The target is a response regulator from Desulfobulbales, or possibly one domain of it. Its site is a mostly helical patch of small alanines and charged side chains, bordered by loop residues, and the binder is a nanobody. All structures and binding effects here are computed, and none has been measured.

Target sequence: MLAPPPVPFDSETKKTVLTGNEKILVVDDEENLVFMYKEILEELGYTVVSTTSSKAGLDAFRASPEKYDVIITDQTMPHLTGEELAIEMLKIRPEIPIILCTGYSSMLSEKKAQGIGIRKFIMKPVTREKIAIAVREVLDQ

Starting nanobody: QVQLQESGGGLVQPGGSLRLSCAASGTTDLSYDMGWYRQAPGKERELVASIYDDGGTFYAESVEGRFTISRDNVKNTLYLQMNSLKPEDTAMYYCRDRDRGSWGQGTQVTVSS

Predicted starting complex, target first:
Amino acid sequence: MLAPPPVPFDSETKKTVLTGNEKILVVDDEENLVFMYKEILEELGYTVVSTTSSKAGLDAFRASPEKYDVIITDQTMPHLTGEELAIEMLKIRPEIPIILCTGYSSMLSEKKAQGIGIRKFIMKPVTREKIAIAVREVLDQ
Amino acid sequence: QVQLQESGGGLVQPGGSLRLSCAASGTTDLSYDMGWYRQAPGKERELVASIYDDGGTFYAESVEGRFTISRDNVKNTLYLQMNSLKPEDTAMYYCRDRDRGSWGQGTQVTVSS
């Protein structure tokens, strides 16, 4: 009898641990999305600071840059895009994990985001599973 | 050039309230990013609250729910309503025009019994 193939690393036995206790800053100009992301992440055990304002998000980070473990930002927002916000935050903490959520992606836009220092890219619609996985990936690397 | 003058500081007991005012001159209104900062002895100046050109606001975690920033463009005045004051709120408070970088001279707030 042939040996069974190795169980893929992404087997269901490892994926039951998709929770955490870290502090996340969420910035998205759509109130419904901010509310949904906050609820999902809090149910997963995270402490969430959220805002619908890119300027307030930057000020929240400037006020306590060491208190956040992950930034989750939308790309298309008034005043500062997610990439512009990321650039400003990375000047303060070059190693901060930033996850960018967007409804559009191309090879060029993903390369630009990586060049800025954005750690992870999530295509909308953002599901509970996508956001839970993305957060652990940037924090556990 | 915008000039900013703070007022309304003073001595207050814990749990008390104060309203700081920042009168602006050299501008026609305050439809810019404005903020209140504070500096306690031996500490760095920190942002307490901002109000942005679109009316959005930000508050530091230490003051959220207790302080309210607002402005009156008719009077060219920025306000900080401070409720449920704590000894930790003791500091020199500064008004700032964040677009032009102008600072006021400060007003002292002291919270003690």

Residues are numbered sequentially along each chain, without an antibody numbering scheme. At the start, the binder's Tyr52 and Phe58 cover the target helix from Lys55 to Ala60. Target Lys55 pairs with the binder's Asp33 and Asp53, while target Asp59 meets the binder's Leu47, Tyr52, Phe58 and Arg98. Binder Asp54 and Glu61 reach the target's loop residues His79 and Lys67, respectively. Each design makes one replacement in the parent, meaning the best binder so far.

The first design is Arg98Gln, in CDR3. The arginine forms a salt bridge with target Asp59 but also lies near the like charge of target Arg62. The predicted effect is unfavorable for binding. Glutamine finds no lasting contact, although binder Ser50 gains a hydrogen bond to Asp59 and binder Phe58 reaches target Ala63. Losing the salt bridge probably costs more than relieving the repulsion saves.

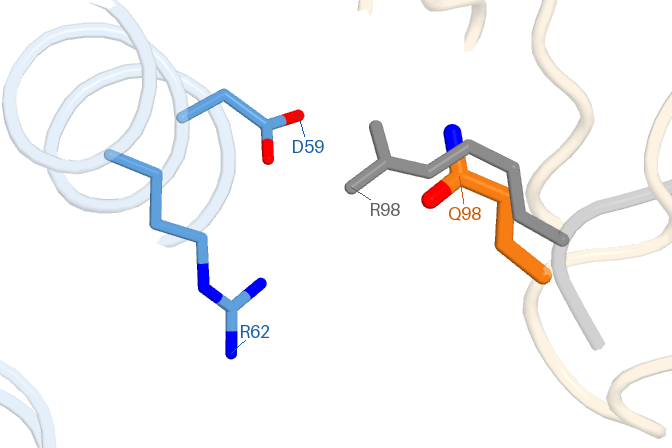
Arg98Gln beside target Asp59 and Arg62, with the old side chain in gray, the new one in orange and target residues in blue. Dashes in these pictures mark polar contacts in a single prediction; the text counts only contacts that most of the models share.

Phe58Ile alters a CDR2 residue whose ring rests against target Ala56, Asp59 and Ala60. With isoleucine present, the binder's hold is expected to loosen greatly. The variant cannot be placed reliably on the target. A flat ring may cover the small alanines in a way that a branched side chain cannot.

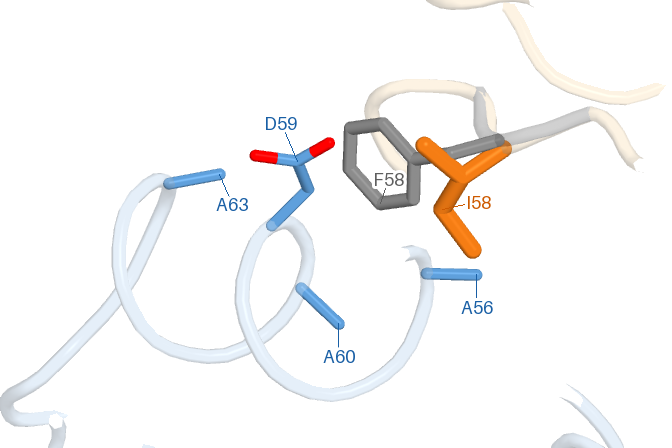
Phe58Ile laid onto the parent's pose, with target Ala56, Asp59, Ala60 and Ala63.

Tyr52Leu is also in CDR2, where the tyrosine lies against target Lys55 and Ala56 and hydrogen-bonds to Asp59. If this replacement is made, the parent is predicted to be much the better binder. No dependable arrangement of the complex emerges. Leucine is hydrophobic but has neither ring nor hydroxyl, and either loss could matter.

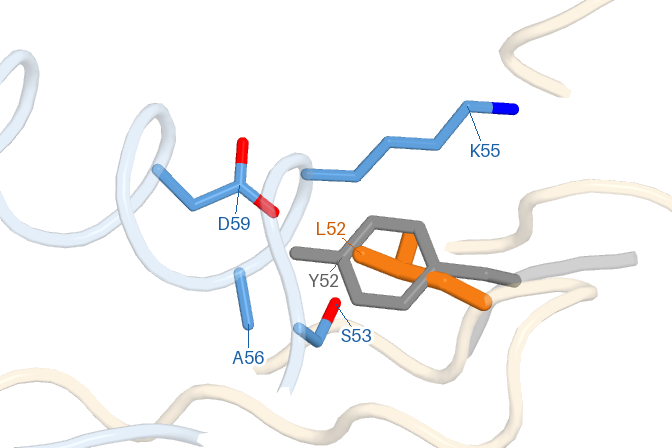
Tyr52Leu with target Ser53, Lys55, Ala56 and Asp59.

Tyr52Pro exchanges the same tyrosine, with its contacts to target Lys55, Ala56 and Asp59, for a residue that constrains the backbone. This form is modelled to grip less tightly than the parent. Proline still touches Lys55 and Ala56, binder Ser50 bonds to Asp59, and binder Asp54 engages target Ser53. Binder Asp33 stops packing against Lys55. The new contacts apparently make up only part of the loss.

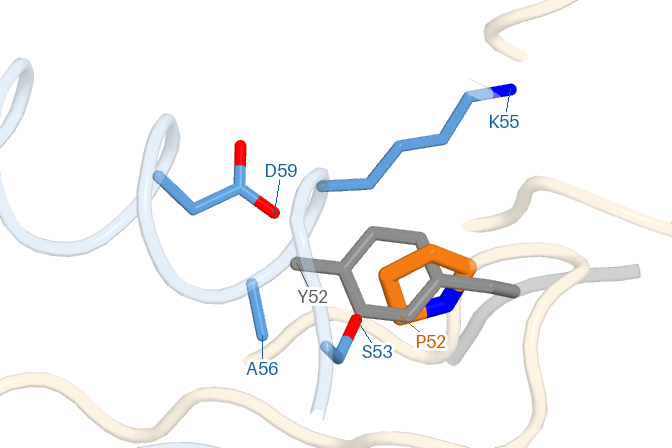
Tyr52Pro near target Ser53, Lys55, Ala56 and Asp59.

Asp54Glu lengthens a CDR2 side chain that hydrogen-bonds to target His79. The computed effect on binding is unfavorable. Glutamate bonds to target Ser53 instead, while binder Tyr32 takes up His79 and binder Ser50 bonds to target Asp59. The salt bridges from binder Asp53 to target Lys55 and from binder Glu61 to target Lys67 disappear, suggesting that the extra length shifts the wider interface.

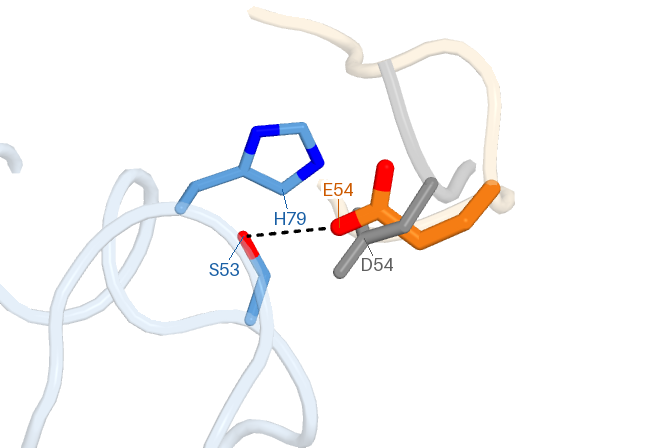
Asp54Glu with target Ser53 and His79, the parent laid onto the new pose.

Tyr52Trp puts a larger ring where tyrosine meets target Lys55, Ala56 and Asp59. With tryptophan in place, the predicted hold weakens sharply. The binder's position becomes uncertain. Aromatic character alone seems insufficient, perhaps because the indole is bulkier and presents its hydrogen-bond donor at a different angle.

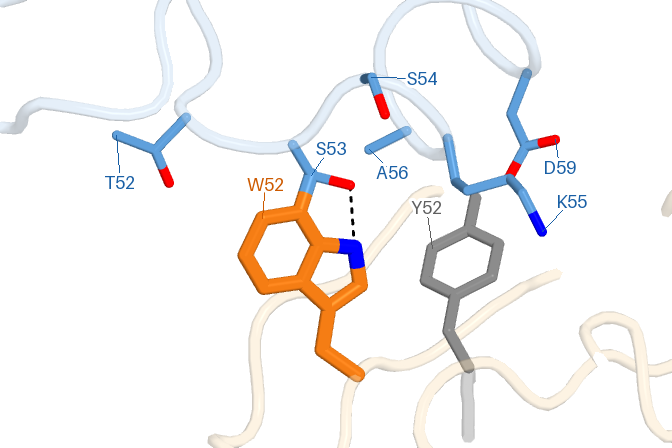
Tyr52Trp with the target stretch from Thr52 to Ala56, and Asp59.

Arg98Leu removes the CDR3 charge that pairs with target Asp59 and sits near target Arg62. If leucine goes in, the parent is expected to remain the better binder by far. The variant has no trustworthy bound arrangement. As with glutamine, the missing salt bridge is a likely cause, and leucine offers nothing polar to these charged neighbors.

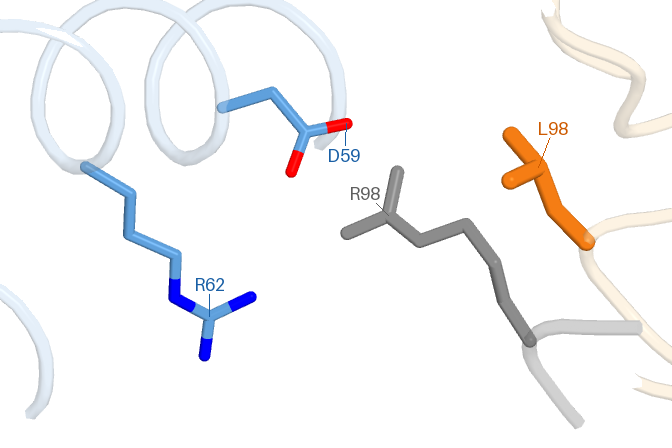
Arg98Leu beside target Asp59 and Arg62.

Asp33Glu extends a CDR1 residue that both packs against target Lys55 and forms a salt bridge with it. The glutamate form is predicted to grip far less tightly. Its contacts cannot be assigned with confidence. Since the charge is unchanged, the longer side chain may simply fit poorly here.

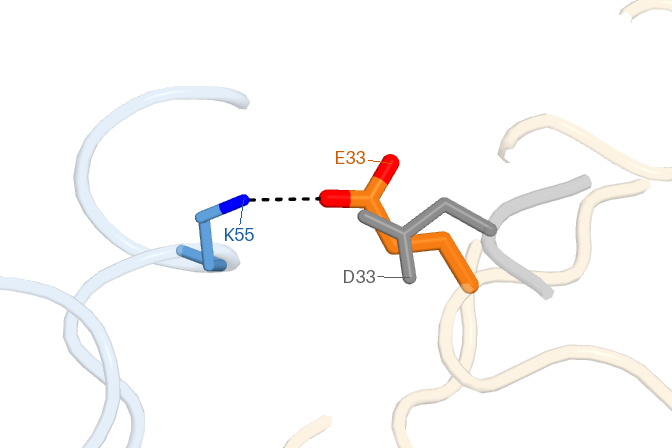
Asp33Glu beside target Lys55.

Phe58His places a smaller, more polar ring where phenylalanine covers target Ala56, Asp59 and Ala60. The modelled effect is strongly unfavorable for binding. No convincing placement results. Taken with isoleucine, this suggests that the patch prefers a side chain that is both flat and nonpolar.

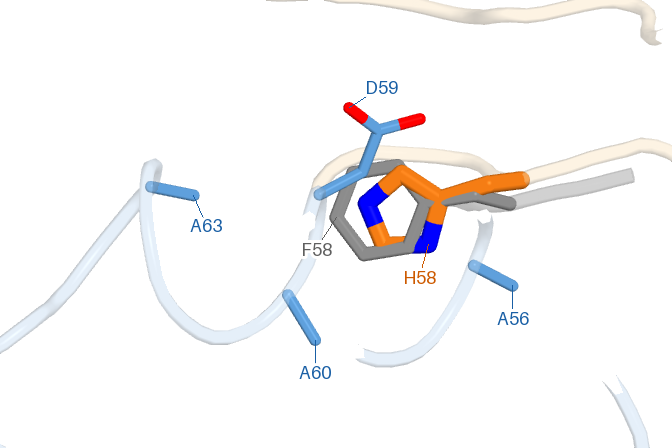
Phe58His with target Ala56, Asp59, Ala60 and Ala63.

Tyr52Ser trades the tyrosine touching target Lys55, Ala56 and Asp59 for a short side chain that also bears a hydroxyl. Once serine is present, the hold is computed to slacken greatly. The geometry of the complex is left unresolved. Serine probably cannot reach as far as the tyrosine hydroxyl, and it offers little packing surface.

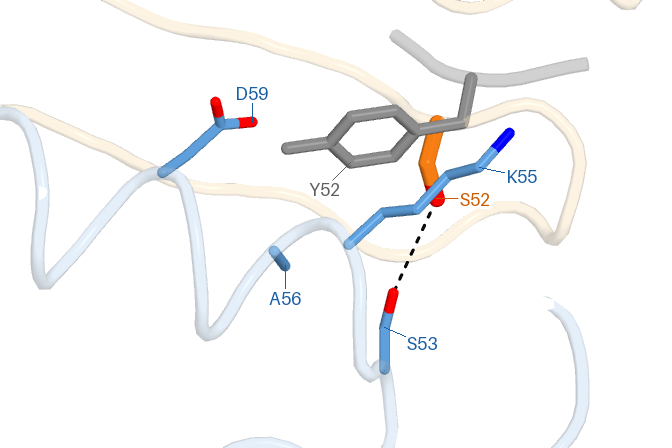
Tyr52Ser with target Ser53, Lys55, Ala56 and Asp59.

Asp33Ser puts a small, neutral residue in place of the CDR1 aspartate paired with target Lys55. With this replacement, the parent is predicted to stay well ahead as a binder. Serine makes no persistent target contact. Binder Tyr32 settles against target Lys55 and His79, hydrogen-bonding to the latter, but binder Asp53 loses its bridge to Lys55 and Phe58 leaves target Ala56. In this variant, the gains seem not to cover the losses.

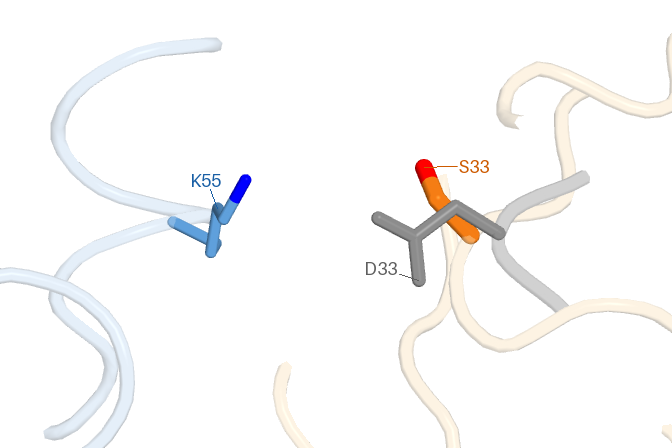
Asp33Ser beside target Lys55.

Asp33Gly removes altogether the side chain that packs and pairs with target Lys55. The glycine form is predicted to grip more tightly, and it becomes the parent. Glycine itself has no stable contact. Binder Tyr32 now lies against target Lys55 and His79, binder Ser50 bonds to target Asp59, and binder Arg98 is no longer close to target Arg62.

As with serine, binder Asp53 gives up Lys55 and Phe58 gives up target Ala56, so the contacts do not fully explain the opposite outcomes. The Ser50 bond is not enough, since it also appears in rejected designs. Glycine may allow a backbone shape or a close approach that the other residues hinder.

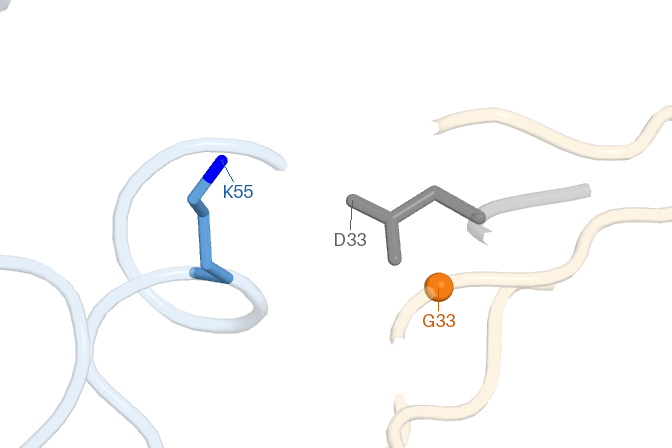
Asp33Gly beside target Lys55.

Tyr52Phe, made in the Gly33 parent, deletes the hydroxyl from a tyrosine that now packs against target Lys55, Ala56 and Asp59 and still hydrogen-bonds to Asp59. The expected effect is highly unfavorable for binding. The binder takes up no well-defined position. Because only the hydroxyl differs, its bond to Asp59 is probably an important part of what tyrosine supplies.

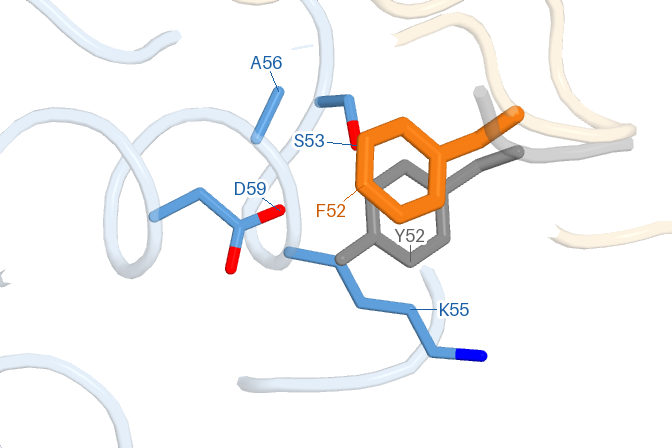
Tyr52Phe with target Ser53, Lys55, Ala56 and Asp59.

Arg98Leu is now made alongside Gly33, where the arginine's only contact is its salt bridge to target Asp59. With leucine there, the hold is predicted to loosen. The complex can be modelled this time, but leucine has no consistent target partner. Nothing else changes among the contacts, which points to the lost salt bridge.

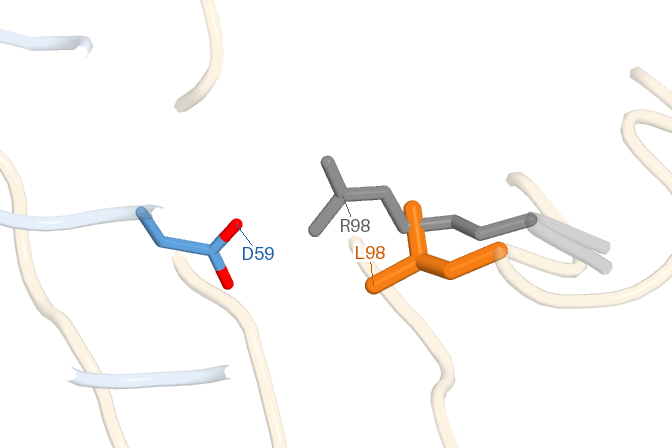
Arg98Leu beside target Asp59.

Arg98Lys replaces the same partner of target Asp59 with a shorter, positively charged side chain. If lysine goes in, the parent is predicted to be outperformed as a binder, so the design with Gly33 and Lys98 becomes the new parent. Lysine keeps the salt bridge that the neutral replacements cannot form. The contacts do not show why it surpasses arginine, though its compact charged tip may fit more easily.

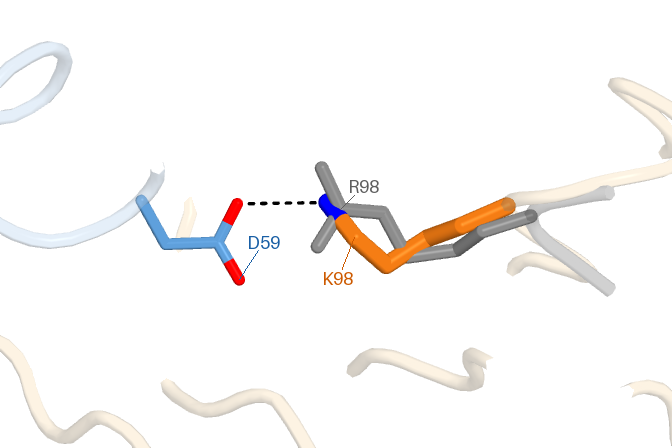
Arg98Lys beside target Asp59.

Asp29Gly changes a CDR1 residue that has no sustained contact with the target. This form is computed to grip about as tightly as the parent, and it is not carried forward. Glycine does not engage the target either, so the position probably contributes little to the interface.

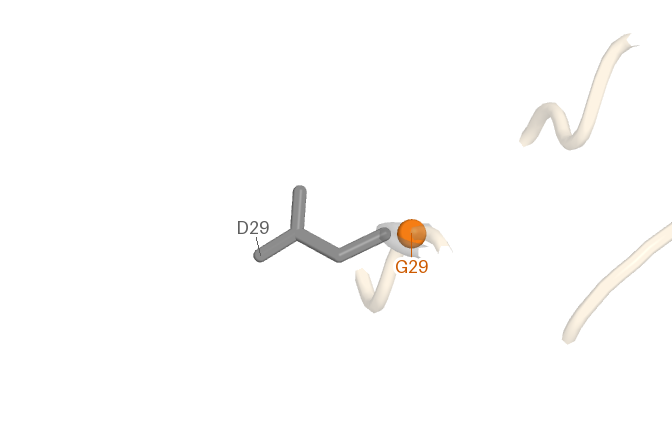
Asp29Gly, with no target residue near enough to be drawn.

Tyr52Arg brings a long, positive side chain to where tyrosine covers target Lys55, Ala56 and Asp59 and bonds to Asp59. The predicted effect is severely unfavorable for binding. No reliable complex is obtained. Arginine could in principle pair with Asp59, but it is flexible and may be repelled by the nearby Lys55.

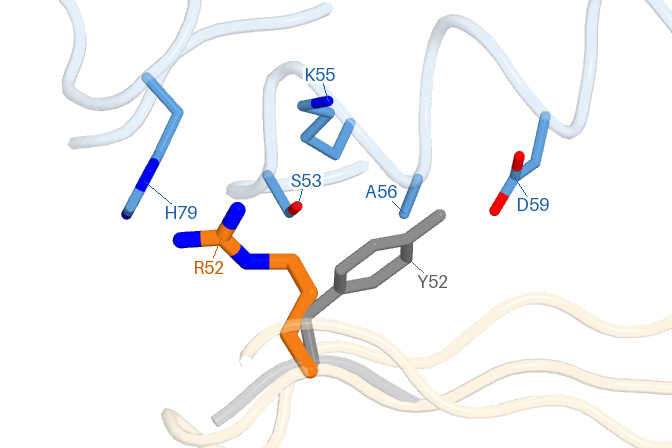
Tyr52Arg laid onto the parent's pose, with target Ser53, Lys55, Ala56, Asp59 and His79.

Tyr52Thr substitutes a short, branched alcohol for the tyrosine spanning target Lys55, Ala56 and Asp59. With threonine present, the hold is expected to weaken greatly. Where the binder sits is again unclear. Like serine, threonine probably lacks the reach to cover the helix and bond to Asp59.

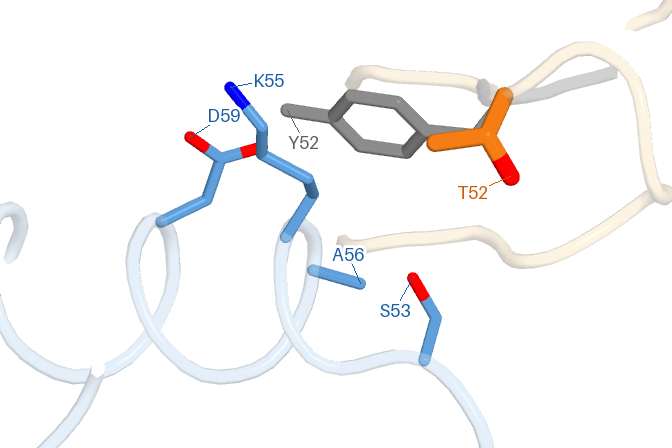
Tyr52Thr laid onto the parent's pose, with target Ser53, Lys55, Ala56 and Asp59.

The best design overall carries Asp33Gly and Arg98Lys. It is predicted to bind better than the starting nanobody, and confidence in its modelled interface is moderate.

Final nanobody: QVQLQESGGGLVQPGGSLRLSCAASGTTDLSYGMGWYRQAPGKERELVASIYDDGGTFYAESVEGRFTISRDNVKNTLYLQMNSLKPEDTAMYYCRDKDRGSWGQGTQVTVSS

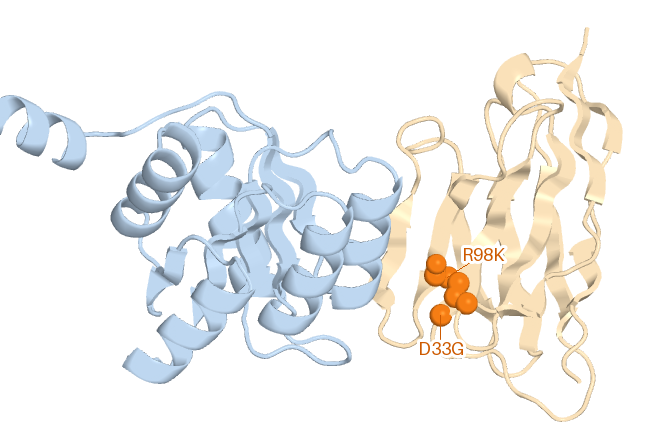
The whole final complex, with the target in pale blue, the binder in pale orange and the replacements Asp33Gly and Arg98Lys marked by orange spheres.

The predictions favor a binder that surrounds target Asp59 and covers the neighboring helix with aromatic rings. Asp59 receives hydrogen bonds from binder Ser50 and Tyr52, a salt bridge from Lys98 and packing from framework Leu47. Binder Tyr52 also covers target Lys55 and Ala56, binder Phe58 covers target Asp59, Ala60 and Ala63, and binder Tyr32 rests against target Lys55 and His79.

Among the side chains tried, the binder fares best with tyrosine's ring and hydroxyl together at position 52, a nonpolar ring at 58, a positive charge at 98, preferably lysine, and glycine at 33. The predictions count against every tested substitute for Tyr52 or Phe58, against glutamine or leucine at 98, against serine at 33, and against lengthening aspartate to glutamate at 33 or 54. Salt bridges to target Lys55 appear dispensable when position 33 is glycine, whereas the polar contacts to target Asp59 are the ones to preserve.